The target was an FtsX extracellular domain-containing protein from Amycolatopsis taiwanensis, possibly a single domain of it: MLVVSLRDDVTTAQRQSVEAKLRTLPGVRAIAFESRDAAYQRLRKELPDWDGRPADVHASYQVALTDGRAADSVRGEVVGMPGVDSVTARPSPSPTR

The starting design was an 89-residue minibinder: EIEVKASNKGLIVEVKEEGDYLKVRFKFKDKKGKDREYEIKLDVGEDIERKKLKISMLKRYIEKKGNRLAIAVMSKKGVLMFDVYDLPN

The site had two main parts. One was a helix and loop running from the target's Arg42 to Val57, where Leu43, Leu47 and Trp50 lay among charged residues. The other was the target's strand around Asp85, leading into a proline-rich tail. Everything said here about binding was inferred from computed structures, and neither structures nor outcomes were measured.

The first candidate, Ala72→Leu, was expected to reduce affinity relative to the start. On the binder's sixth strand, alanine had only grazed the target's Leu47, whereas leucine rested against Leu47 and Trp50. However, binder Tyr61 lost its own contact with Leu47, and binder Lys51 its salt bridge to target Asp85. The larger side chain may have displaced useful neighbors, and it was dropped.

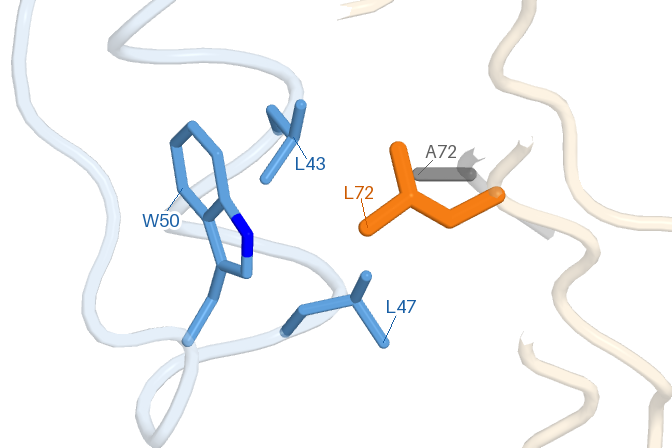
Ala72→Leu beside target Leu43, Leu47 and Trp50, with the old side chain gray, the new one orange and target residues blue. Only one of the repeated predictions is pictured each time, with dashes for its possible hydrogen bonds; the text follows the consensus of the predictions, so the two can differ.

With Lys41→Ala + Asp47→Gln + Glu63→Lys + Met81→Gln, predicted affinity rose, giving a new running best. The binder's helical Asp47 had sat near target Asp85, and its Glu63 near target Asp49. Both like-charge pairings disappeared, and Gln47 hydrogen-bonded to target Ser86 while touching Thr88. Binder positions 41 and 81 kept their contacts. Relief of repulsion was a plausible explanation, though no single change was isolated.

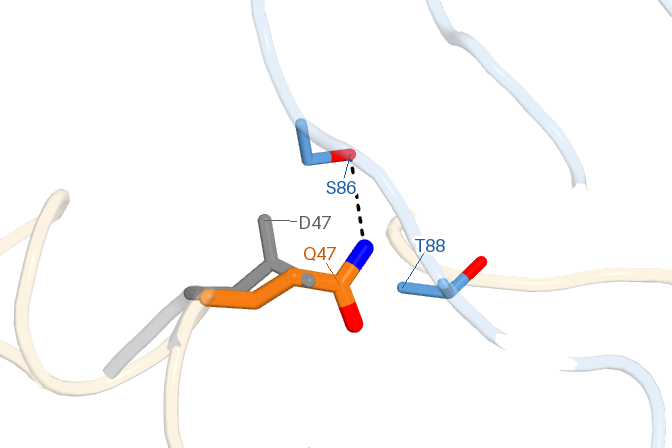
Asp47→Gln with the target's Ser86 and Thr88.

Met74→Gln left predicted affinity about the same. On the sixth strand, methionine's packing against target Trp50 gave way to a hydrogen bond with that residue, while binder Gln47 lost its bond to target Ser86. Gains and losses may have balanced, and the running best stood.

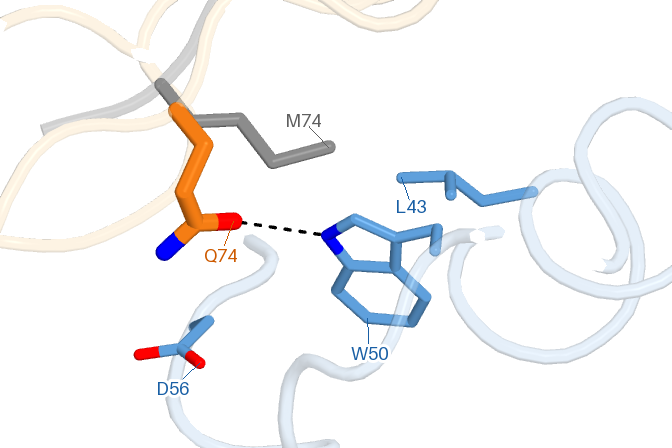
Met74→Gln near target Leu43, Trp50 and Asp56.

Glu1→Ser + Met74→Gln + Phe82→Trp was computed to be favorable and was carried forward. Binder position 1 had no lasting contact either way. Gln74 now hydrogen-bonded to both Trp50 and Asp56 of the target. On the seventh strand, Trp82 covered target Arg42, Leu43 and Glu46, giving up phenylalanine's contact with Leu47. Since Gln74 alone had been neutral, the broader ring was a likely contributor, perhaps in concert with it.

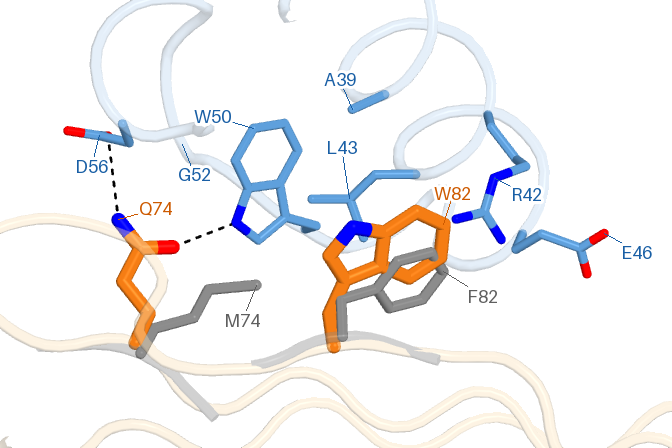
Phe82→Trp + Met74→Gln among target residues including Arg42, Leu43, Glu46, Trp50 and Asp56.

The predicted effect of Ile40→Trp + Val84→Asn + Tyr85→Trp was negative. Trp40, on the fourth strand, added a hydrogen bond to the backbone of target Pro91. On the seventh, however, Asn84 lacked valine's backbone hydrogen bond to target Arg90, and Trp85 lay against target Ser92 and Pro93, leaving Arg90 and Pro91. A looser fit around Arg90 may have outweighed the gain.

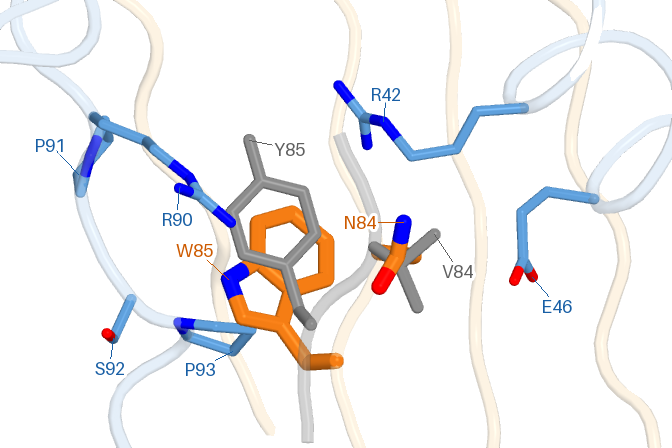
Tyr85→Trp + Val84→Asn with target Arg42, Glu46 and Arg90 through Pro93.

Arg60→Val was expected to enhance affinity, and it joined the running best. Neither side chain at this fifth-strand position steadily touched the target, so direct contacts did not explain the result. Elsewhere, binder Ser7 gained a hydrogen bond to target Asp49 and binder Pro88 met the tail's prolines, although other contacts faded. Valine's preference for strands may have steadied the sheet.

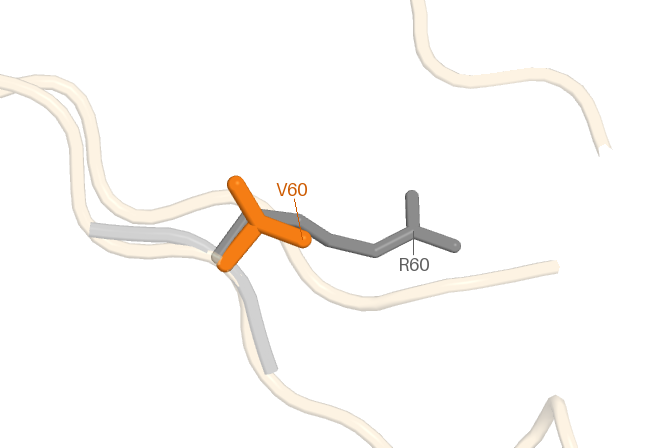
Arg60→Val, with no target residue close enough to draw.

Predicted affinity fell with Arg68→Glu + Ile71→Glu + Gln81→Val + Asp86→His. Reversing the charge at binder position 68 removed a salt bridge to target Glu46, and Glu71 put another acid on the sixth strand, close to target Leu47. Val81 gained packing against target Thr88, while His86 remained peripheral. Added negative charge probably suited this acidic region poorly, but the changes were not separated.

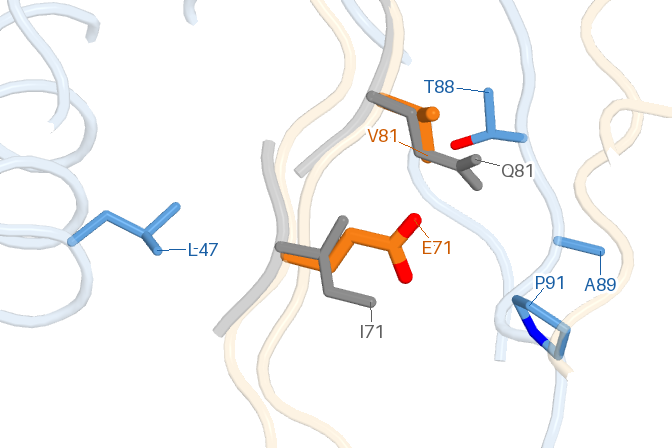
Gln81→Val + Ile71→Glu with target Leu47, Thr88, Ala89 and Pro91.

Leu42→Phe was computed to be roughly neutral and was not kept. The fourth-strand leucine had only brushed target Pro91, and the ring settled against it, as aromatics often do with proline. Meanwhile, binder Asp83 lost its salt bridge to target Arg42 and binder Trp82 its contact with target Glu46, possibly cancelling the benefit.

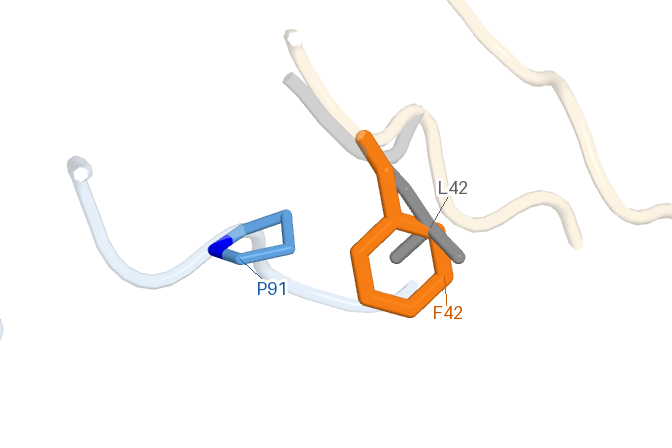
Leu42→Phe beside the target's Pro91.

For Val79→Lys, the predicted effect was negative. This seventh-strand valine had nestled against target Trp50 and Asp56, pairing its backbone with that of Asp56. Lysine instead formed a salt bridge with target Asp85 in an altered pose, and binder Arg50 and Lys51 lost their bonds to that residue. The new charge pair apparently could not replace a compact hydrophobic anchor.

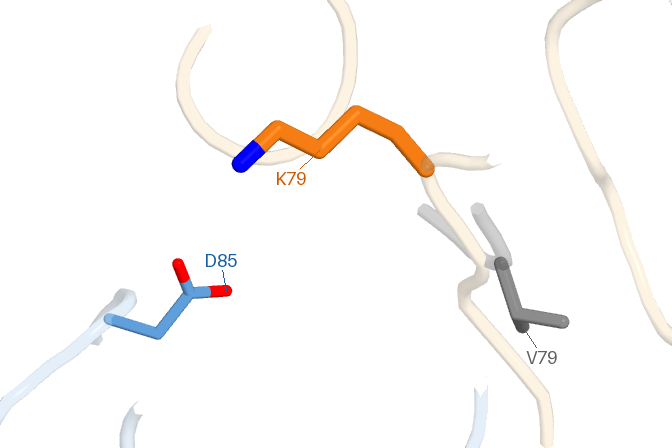
Val79→Lys with target Asp85, the old binder superimposed on the new pose.

Trp82→Leu was expected to reduce affinity. Leucine still reached Arg42 and Leu43 on the target's helix but no longer Glu46, and the neighboring binder Asp83 lost its bridge to Arg42. This single change suggested that the helix face was better served by a broad ring than by a smaller aliphatic group.

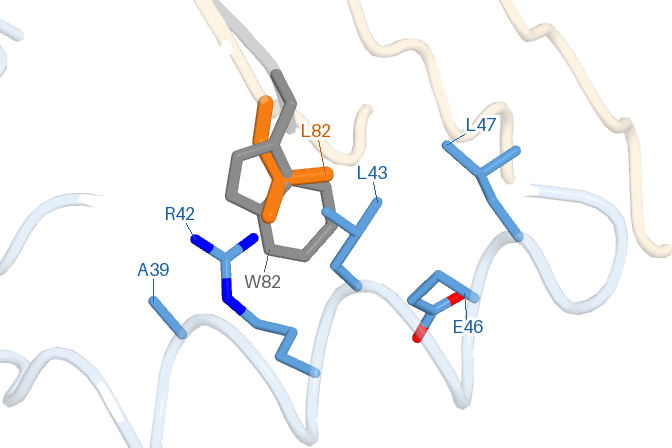
Trp82→Leu facing target Ala39, Arg42, Leu43, Glu46 and Leu47.

With Ser1→Met + Tyr38→Lys + Arg50→Lys + Ala70→Ser, predicted affinity fell sharply. The binder could not be placed reliably, so there were no new contacts to interpret. Previously, its Tyr38 had lain along target Ser94 and Pro95, its Arg50 had bonded to the backbone of target Asp85, and its Ala70 had fitted against target Glu46 and Leu47. Disturbing any of these could have mattered.

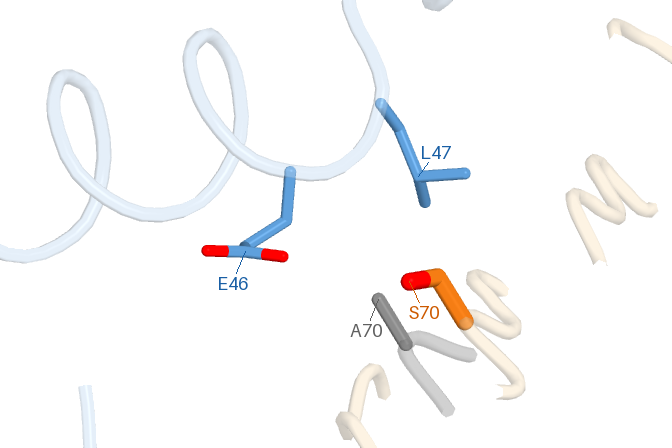
Ala70→Ser next to target Glu46 and Leu47.

Tyr38→Phe + Asp43→Lys + Gln47→Glu + Tyr61→Phe was computed to be strongly unfavorable. Both phenylalanines preserved their packing, but Phe61, on the fifth strand, lacked the hydroxyl to bond with target Asp51. Lys43 found no stable partner. Glu47 gained a salt bridge to target Arg75, yet returned an acid to the neighborhood of target Asp85. These modest differences did not fully explain so large a drop.

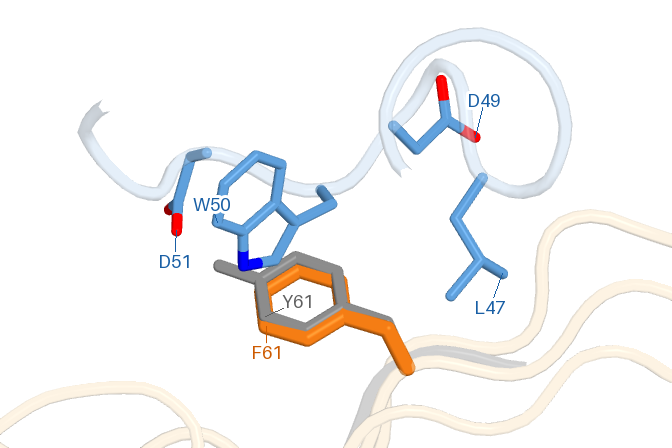
Tyr61→Phe among target Leu47, Asp49, Trp50 and Asp51.

Tyr38→Asp + Glu39→Pro + Arg68→Pro was expected to reduce affinity greatly. No trustworthy arrangement of the complex emerged. Binder Glu39 had paired backbone to backbone with target Ser94, and proline, lacking an amide hydrogen, is poorly suited to such pairing. The candidate also removed the ring beside target Pro95 and the charge facing target Glu46, so both fold and interface may have suffered.

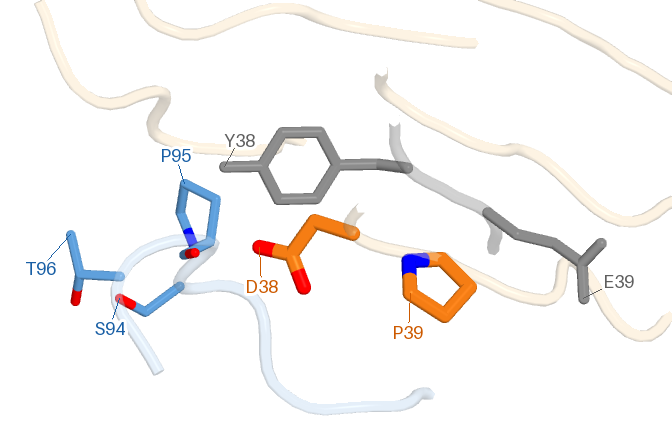
Tyr38→Asp + Glu39→Pro along target Ser94, Pro95 and Thr96.

The predicted effect of Gln74→Met + Gln81→Met + Trp82→Phe + Asp83→Lys was strongly negative. The first three changes restored starting residues, giving up Gln74's hydrogen bonds. The fourth traded salt bridges with target Arg42 and Arg90 for hydrogen bonds to target Thr88 and the Ala89 backbone. A positive charge near two arginines was a reasonable suspect, though the reversions may have shared the cost.

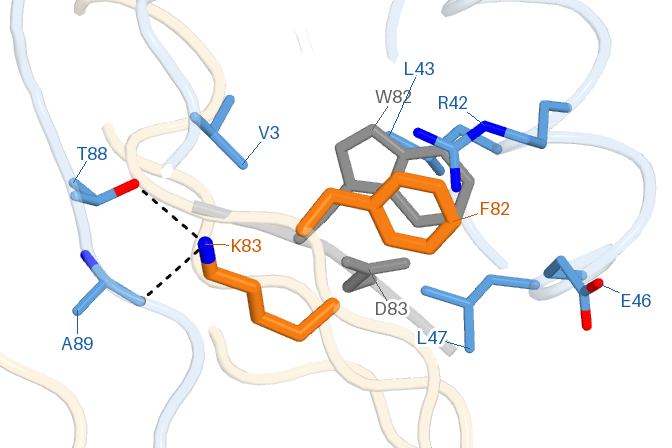
Trp82→Phe + Asp83→Lys with target residues including Arg42, Leu43, Glu46, Thr88 and Ala89.

Predicted affinity rose with Lys64→Ile, which became the running best. This fifth-strand position had no persistent target contact before or after. Elsewhere, binder Arg50 gained a salt bridge to target Asp85, and binder Asp83 gained a hydrogen bond to target Gln62 while losing some packing against Arg90. As at position 60, a β-branched residue may have helped indirectly by supporting the strand.

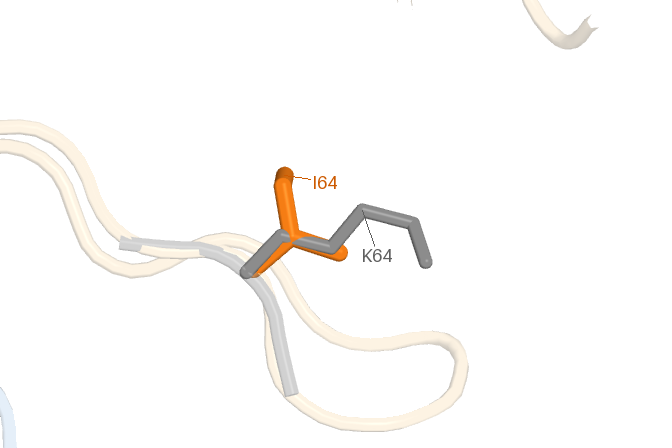
Lys64→Ile, with no target residue near enough to appear.

Gln47→Ile made no appreciable difference to predicted affinity and was not adopted. From the binder's helix, isoleucine leaned on target Ser86 just as glutamine had, suggesting that the amide was dispensable at this stage.

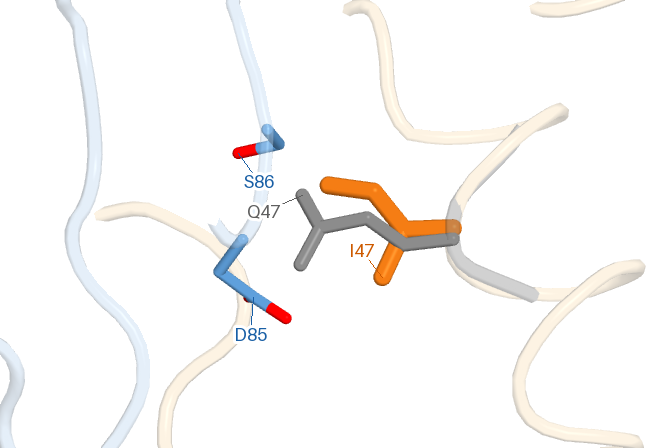
Gln47→Ile beside target Asp85 and Ser86.

Arg25→Lys + Phe26→Arg + Gln47→Glu was computed to be highly unfavorable. On the third strand, position 25 lost its contact with target Thr96. Phe26 had not engaged the target, so replacing it may have disturbed the binder's own fold. Glu47 bonded to target Arg75 and the Val87 backbone, but the salt bridges from binder Arg50 to target Asp85 and from binder Asp83 to target Arg42 disappeared.

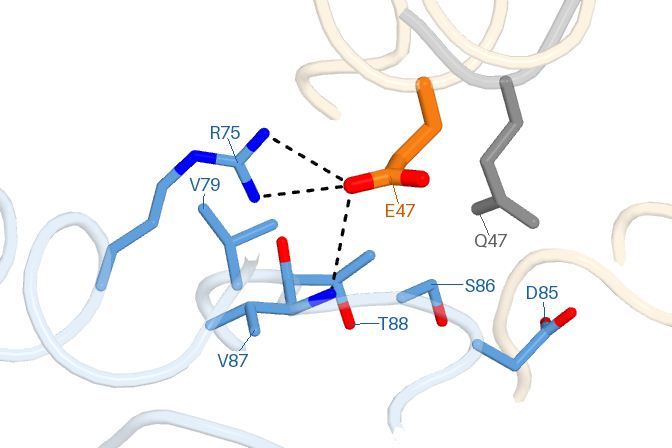
Gln47→Glu with target Arg75, Val79 and Asp85 through Thr88.

The best design overall was the one completed by Lys64→Ile: SIEVKASNKGLIVEVKEEGDYLKVRFKFKDKKGKDREYEIALDVGEQIERKKLKISMLKVYIKIKGNRLAIAVQSKKGVLQWDVYDLPN

It carried Glu1→Ser + Lys41→Ala + Asp47→Gln + Arg60→Val + Glu63→Lys + Lys64→Ile + Met74→Gln + Met81→Gln + Phe82→Trp. Its predicted affinity was far above that of the start, and its interface was modelled with confidence.

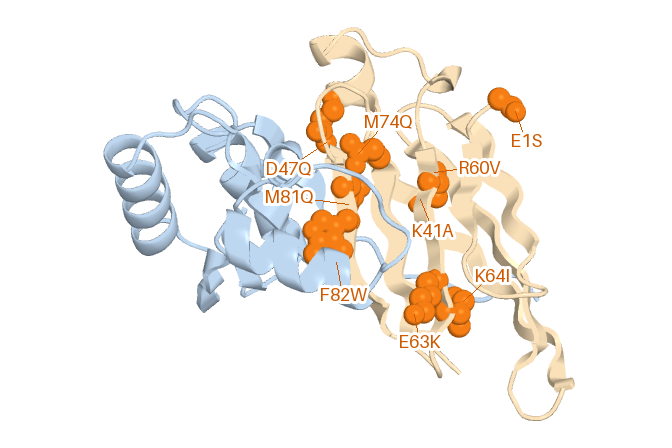
The final complex, with the target pale blue, the binder pale orange and side chains that differ from the start as orange spheres.

Taken together, the predictions favored a binder that held both parts of the site. Along the target's tail, that meant backbone pairing through binder positions 37 and 39, with Tyr38, Ile40 and Tyr85 against the prolines. At the target's helix and loop, it meant a broad aromatic at binder position 82, a compact hydrophobic residue at 79, a small one at 72, and a tyrosine at 61 able to both pack and hydrogen-bond.

They also favored complementary charges: binder Asp83 against target Arg42 and Arg90, binder Arg68 against target Glu46, and binder Arg50 and Lys51 against target Asp85, with an uncharged residue at binder position 47. Away from direct contact, β-branched residues were preferred at 60 and 64. Single changes argued against leucine at 72 or 82 and lysine at 79. With less certainty, because the changes came in groups, the predictions also argued against prolines in the contacting strands, an acid at 47, and reversed charges at 68 or 83.